A tyrosine on an exposed loop is the landmark of this site on a peptidase M4 domain-containing protein from Bacillota. The binder is a nanobody, numbered sequentially along its chain rather than by an antibody scheme. Every structure and effect on binding here is a computational best guess, not a measurement.

Target sequence: MLRYYYNTWDYWINYRIDIETAIRIALRQVPGRVIKAELDTENGLLVYEVKILTDYGVYEVKINADTGRIIEIDRD

Starting nanobody: QVQLVESGGGLVQAGGSLRLSCAASGSVSISLMAGWYRQAPGKQRELVAAIVGDASPNYADSVKGRFTLSRDNAKNTVYLQMNSLKPEDTAVYYCNVYYGDSYWGQGTQVTVSS

This is the structural model for those sequences.
Amino acid sequence: MLRYYYNTWDYWINYRIDIETAIRIALRQVPGRVIKAELDTENGLLVYEVKILTDYGVYEVKINADTGRIIEIDRD
Amino acid sequence: QVQLVESGGGLVQAGGSLRLSCAASGSVSISLMAGWYRQAPGKQRELVAAIVGDASPNYADSVKGRFTLSRDNAKNTVYLQMNSLKPEDTAVYYCNVYYGDSYWGQGTQVTVSS
Repeated sequence: MLRYYYNTWDYWINYRIDIETAIRIALRQVPGRVIKAELDTENGLLVYEVKILTDYGVYEVKINADTGRIIEIDRD
Repeated sequence: QVQLVESGGGLVQAGGSLRLSCAASGSVSISLMAGWYRQAPGKQRELVAAIVGDASPNYADSVKGRFTLSRDNAKNTVYLQMNSLKPEDTAVYYCNVYYGDSYWGQGTQVTVSS
């Protein structure tokens, strides 16, 4: 029982990604130069917003800070 | 090994339409970043249209409302529908795809006569 609670707590805490990881996730999907990265709240979610300069223009990649999944990619 | 195959160029009269296709093959996917450039004689190559992930397509001001970029993921193909063509659209059109690396098509000539 204790290991289950400890593992659940570690799982929950350890799934919050840091900004460096968010930048790597964003660059894998949108290759370019990062010009801004910030953490914000959006619709009750903790979200990294990574702006990337590309040959096609500036794009913003929004990443769920708890899961690391890309929420959306928009032209800035 | 050929990664991108462009087709659909040709000679058309002003006001006409053409549809360019860019079929990716092998390990290259059009799912991340894909776009079309054009280069007219004596001019710098310019971005015409681009699609990045699920973002809305982006267009050069000179082609907005006349050109439509789309993709068919099942066919791994990107399309550029060119309507209301003008002589100033005359150029070699190049498909560009980013997928782990940058890939370019060979270019397809579009000539719009007045």

That tyrosine is the target's Tyr56. The nanobody surrounds it with Met33, Tyr37, Leu47, Ala50, Val52 and Tyr98, and hydrogen bonds to it through Gly35 and Asn96. Each candidate makes one substitution in the template, the best design so far.

The nanobody's Asn58, in CDR2, rests against the target's Arg75. What does N58F do?

Prediction: It is expected to help, and this candidate becomes the template. Phe58 keeps the same partner, probably offering the long arginine side chain more nonpolar surface than the amide does.

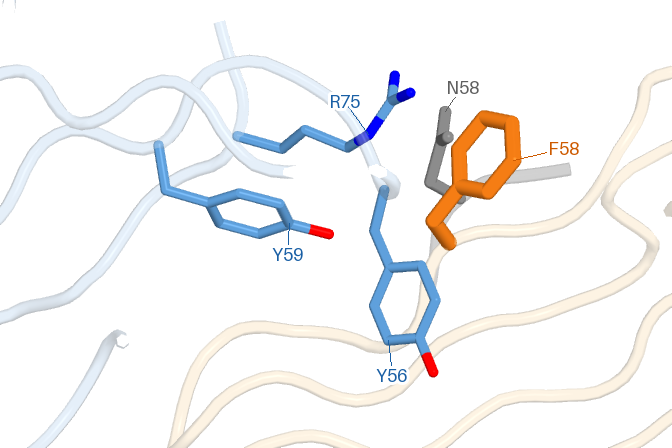
N58F near the target's Tyr56, Tyr59 and Arg75, with the old side chain gray, the new one orange and target residues blue. Dashes in these pictures mark polar contacts in a single prediction; a bond that most other predictions lack is treated as absent in the text.

Asp54, also in CDR2, only grazes the target's Ile73. How does D54I fare?

Prediction: This substitution is expected to help and joins Phe58 in the template. Ile54 lies against the target's Glu72 and Ile73. Removing a negative charge beside the glutamate may matter more than the added contact.

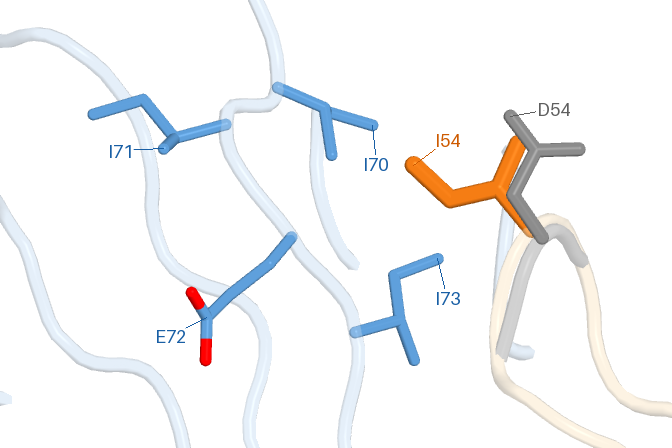
D54I beside the target's Ile70, Ile71, Glu72 and Ile73.

The nanobody's Val52 nestles among the target's Val30, Tyr56 and Tyr59. What happens with V52S?

Prediction: The change is expected to hurt badly, and the template keeps valine. The nanobody can no longer be placed reliably on the target. A small, polar serine presumably leaves this hydrophobic hollow underfilled.

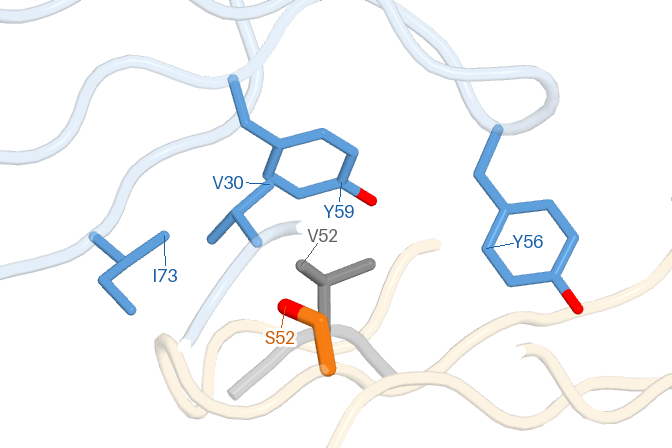
V52S laid onto the earlier design's pose, with the target's Val30, Tyr56, Tyr59 and Ile73.

What about V52I, one carbon larger than the valine that touches the target's Val30, Tyr56 and Tyr59?

Prediction: It is expected to hurt greatly and is dropped. Ile52 retains those partners and reaches the target's Thr54, but the nanobody's Met33 loses touch with Val30 and Thr54. The extra carbon seems to crowd a neighbor out, so a new contact comes at the cost of existing ones.

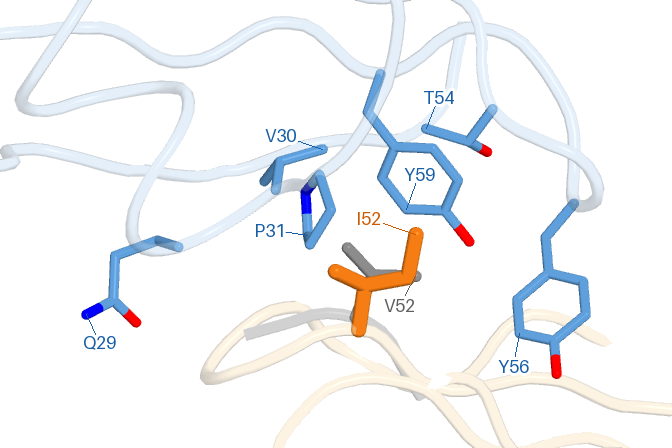
V52I among the target's Gln29, Val30, Pro31, Thr54, Tyr56 and Tyr59.

Ser56 in CDR2 has no lasting contact with the target. What does S56R bring?

Prediction: Little is expected to change, and the template stands. Arg56 finds no regular partner either, probably because this position lies too far from the target. The nanobody's Val52 loses contact with the target's Tyr56, at no evident cost.

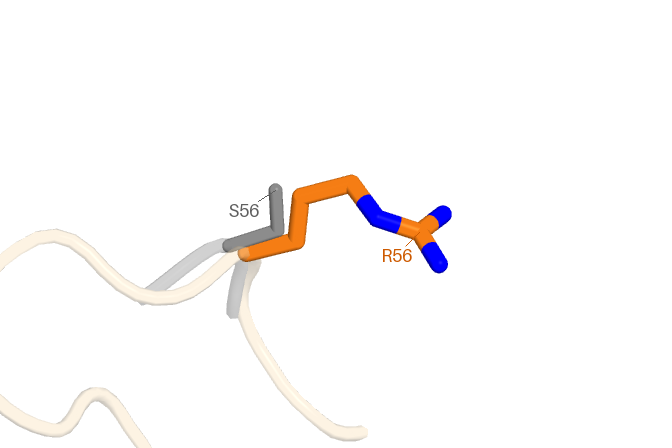
S56R, with no target residue close enough to be drawn.

The template's Phe58 leans on the target's Arg75. How does F58T compare?

Prediction: The two are expected to bind about equally, so phenylalanine stays. Thr58 still meets Arg75, although the nanobody's Val52 again slips off the target's Tyr56. A ring appears unnecessary here, and threonine's branched side chain may supply enough surface.

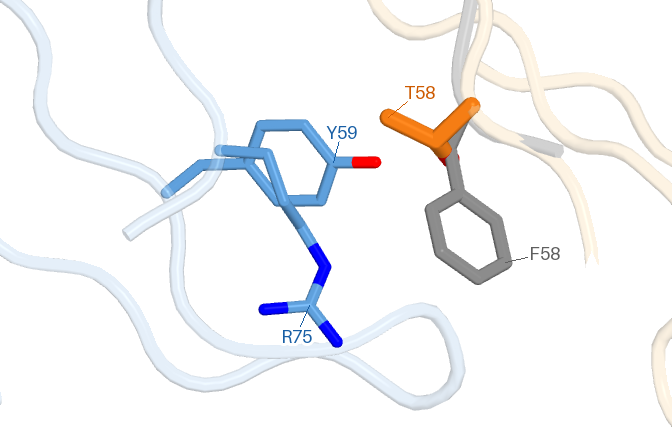
F58T with the target's Tyr59 and Arg75.

Gly53 in CDR2 just brushes the target's Ile73. What follows from G53L?

Prediction: Leucine is expected to hurt severely and is not kept. No trustworthy binding arrangement emerges. The gap between this loop and the target is probably too narrow for so large a side chain.

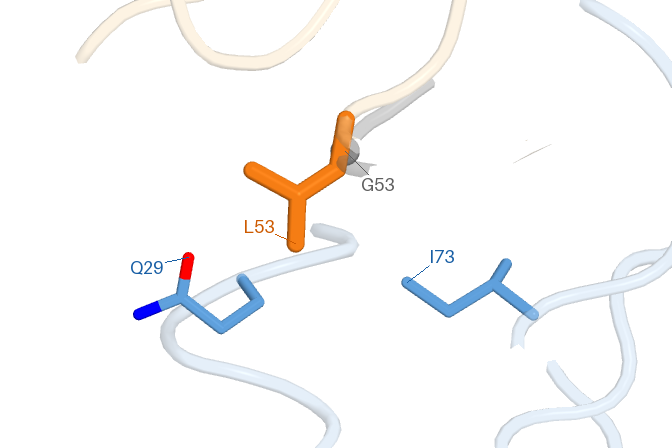
G53L near the target's Gln29 and Ile73.

How does V52F fare, putting a ring where the nanobody's valine meets the target's Val30, Tyr56 and Tyr59?

Prediction: This candidate is expected to hurt a great deal, and valine remains. The complex has no dependable geometry, likely because the ring overfills the hollow. Together with serine and isoleucine, it suggests that the spot demands a close match in size as well as hydrophobicity.

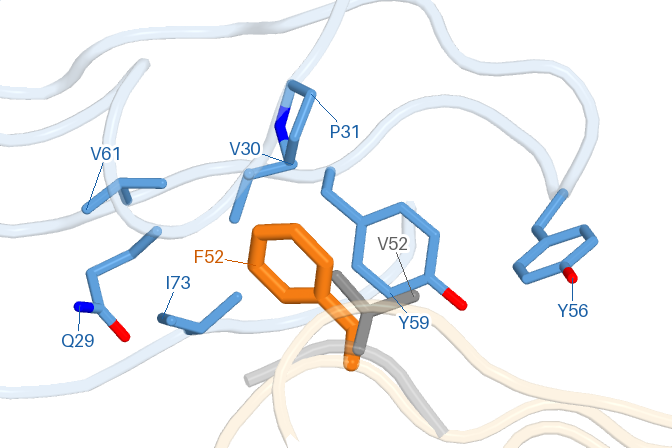
V52F laid onto the earlier design's pose, with target residues including Val30, Tyr56, Tyr59 and Ile73.

F58Y adds a hydroxyl to the nanobody ring that lies against the target's Arg75. What is the effect?

Prediction: It is expected to make no real difference, and the template is unchanged. Tyr58 holds the same contact and gains no hydrogen bond to the target, so the hydroxyl seems to have nothing to do.

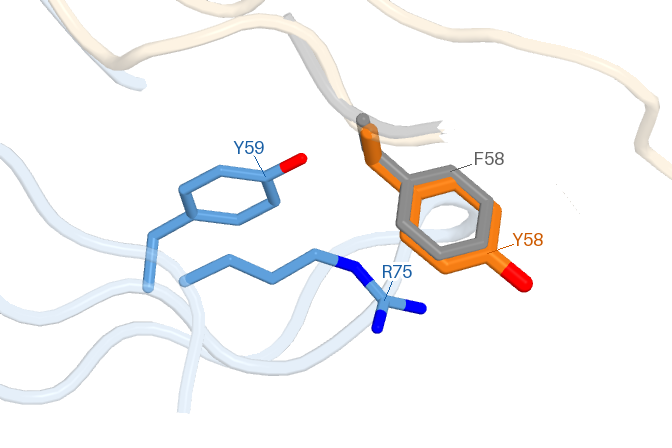
F58Y with the target's Tyr59 and Arg75.

Ala55 in CDR2 sits against the target's Tyr59 and Ile73. What does A55L do?

Prediction: It is expected to hurt sharply, so alanine stays. The nanobody's position on the target becomes uncertain. Leucine suits these nonpolar neighbors chemically, but alanine's methyl group probably already fills the available room.

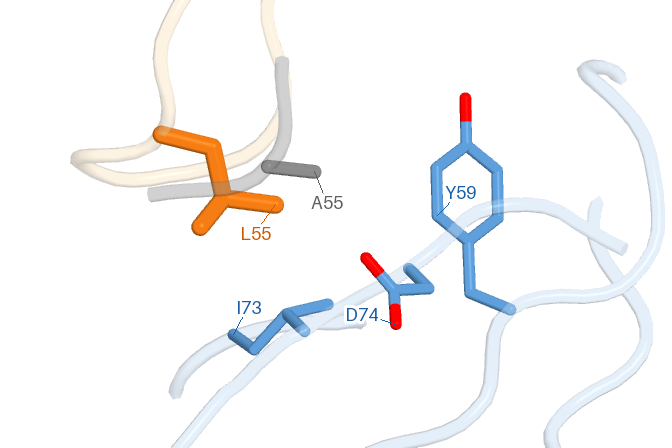
A55L beside the target's Tyr59, Ile73 and Asp74.

And F58A, which trims the nanobody side chain resting on the target's Arg75 to a methyl group?

Prediction: The trim is expected to hurt considerably and is discarded. Ala58 still touches Arg75, so the pattern of contacts does not explain the drop. Alanine may simply cover too little of the arginine compared with threonine or a ring.

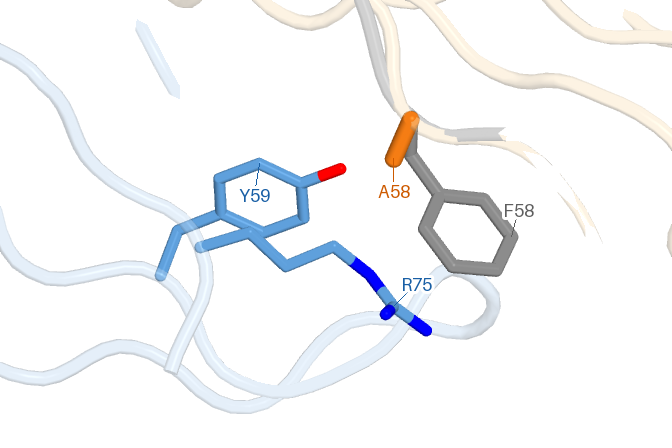
F58A with the target's Tyr59 and Arg75.

The nanobody's Ala55 touches the target's Tyr59 and Ile73. How does the flexible, polar replacement A55Q fare?

Prediction: Glutamine is expected to hurt badly, and the template holds. No convincing complex forms. Flexibility apparently cannot make up for length, and burying an amide against nonpolar surface may add a further cost.

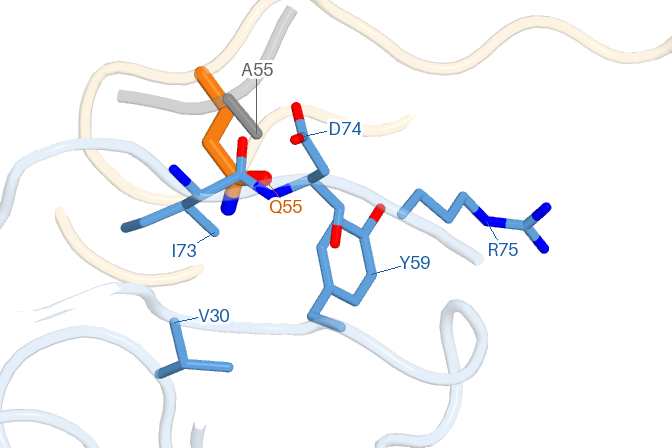
A55Q laid onto the earlier design's pose, with the target's Val30, Tyr59, Ile73, Asp74 and Arg75.

What of A55W, which puts an indole where the nanobody's alanine meets the target's Tyr59 and Ile73?

Prediction: This too is expected to hurt greatly and is set aside, with the binding mode left unresolved. Since aliphatic, polar and aromatic replacements all fare alike, bulk is the likeliest common cause.

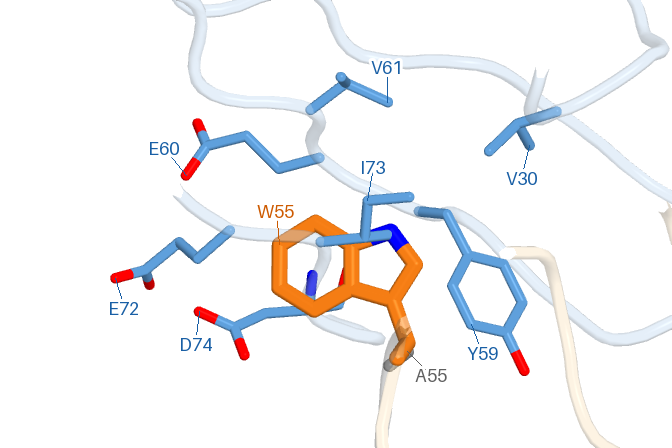
A55W laid onto the earlier design's pose, with target residues including Tyr59, Val61, Glu72 and Ile73.

The nanobody's Ser56 stays largely clear of the target. What happens with S56E?

Prediction: The effect is expected to be negligible, and serine remains. Glu56 makes no consistent contact, and the nanobody's Val52 loses the target's Tyr56, as it does with S56R. Opposite charges giving the same result suggest that this position contributes little.

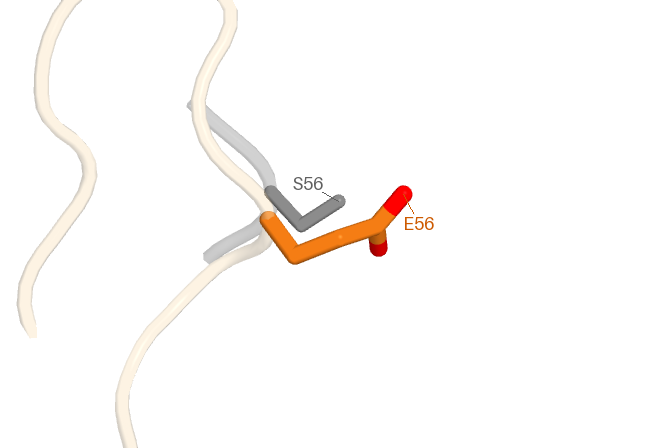
S56E, with no target residue near enough to be drawn.

The template's Ile54 lies along the target's Glu72 and Ile73. How does I54S compare?

Prediction: Serine is expected to do about as well, so isoleucine is retained. Ser54 only skims Ile73. Giving up the packing costs little, which suggests that D54I owes its gain mainly to removing the aspartate near Glu72.

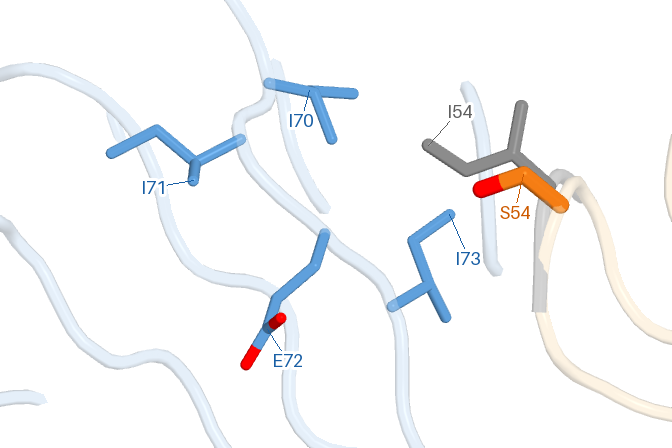
I54S beside the target's Ile70, Ile71, Glu72 and Ile73.

The nanobody's Gly53 makes only glancing contact with the target's Ile73. What does G53S do?

Prediction: It is expected to help, and the candidate becomes the template, carrying Ser53, Ile54 and Phe58. Ser53 settles against Gln29, on a helix of the target, and hydrogen bonds to it. Serine seems small enough to fit where leucine cannot, while giving the glutamine a polar partner.

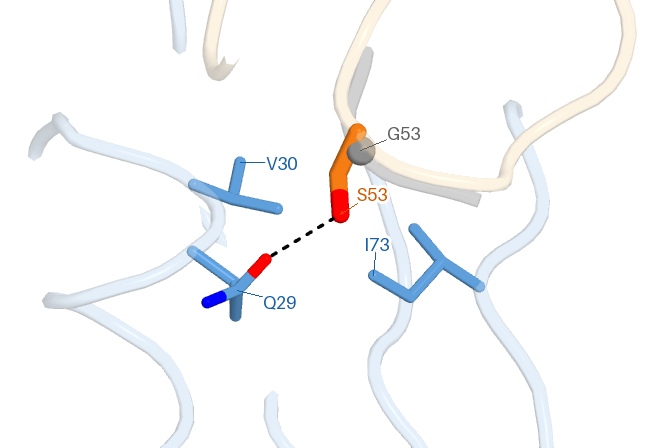
G53S with the target's Gln29, Val30 and Ile73.

Asn96 in CDR3 touches the target's Tyr56 and holds it through backbone and side-chain hydrogen bonding. What comes of N96Y?

Prediction: The substitution is expected to hurt severely, and asparagine stays. Tyr96 touches the target's Tyr56 and hydrogen bonds to its Asp55, but the original bonds from this position vanish and the nanobody shifts. Its Tyr98 also loses hold of both target residues. The new ring appears to take over Tyr98's role while giving up asparagine's.

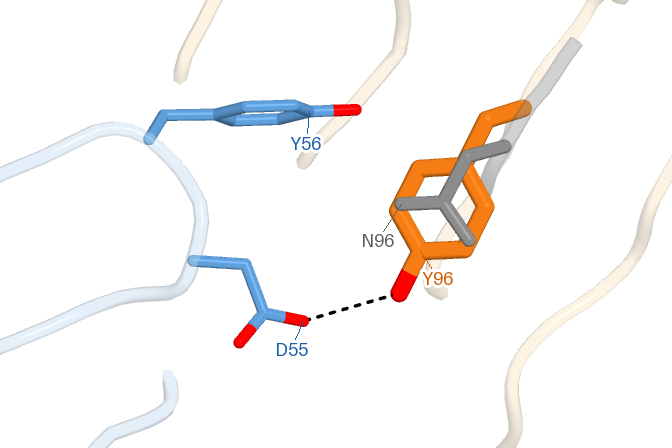
N96Y with the target's Asp55 and Tyr56.

The best design overall combines G53S, D54I and N58F, all in CDR2. It is predicted to bind far better than the starting nanobody, with a confidently modelled interface.

Final nanobody: QVQLVESGGGLVQAGGSLRLSCAASGSVSISLMAGWYRQAPGKQRELVAAIVSIASPFYADSVKGRFTLSRDNAKNTVYLQMNSLKPEDTAVYYCNVYYGDSYWGQGTQVTVSS

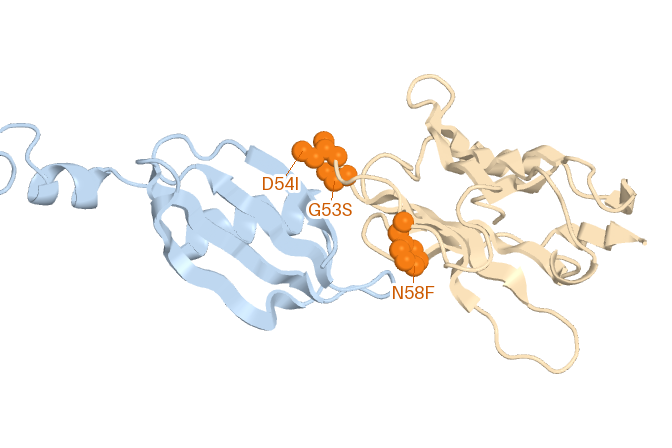
The whole final complex, with the target pale blue, the nanobody pale orange and side chains that differ from the start as orange spheres.

So what does this target want from a binder? The predictions favor a snug, largely nonpolar cradle for its Tyr56, with hydrogen bonds from the nanobody's Gly35 and Asn96, and with Tyr98 bonding to the target's Asp55. The nanobody's Met33 covers the target's Val30, Pro31 and Thr54. Of these nanobody positions only 96 is tested, and there asparagine is strongly preferred to tyrosine.

In CDR2, the predictions favor close attention to size. Position 52 wants valine against the target's Val30, Tyr56 and Tyr59, and position 55 wants alanine against its Tyr59 and Ile73. Position 53 does best with a small polar side chain, serine, that can bond to the target's Gln29. Position 54 prefers an uncharged residue near the target's Glu72, whether isoleucine or serine. Position 58 covers the target's Arg75 about equally well with phenylalanine, tyrosine or threonine, and position 56 tolerates either charge.

The things to avoid, by these predictions, are bulk at nanobody positions 52, 53, 55 and 96, serine at 52, aspartate at 54, and alanine or, less seriously, asparagine at 58.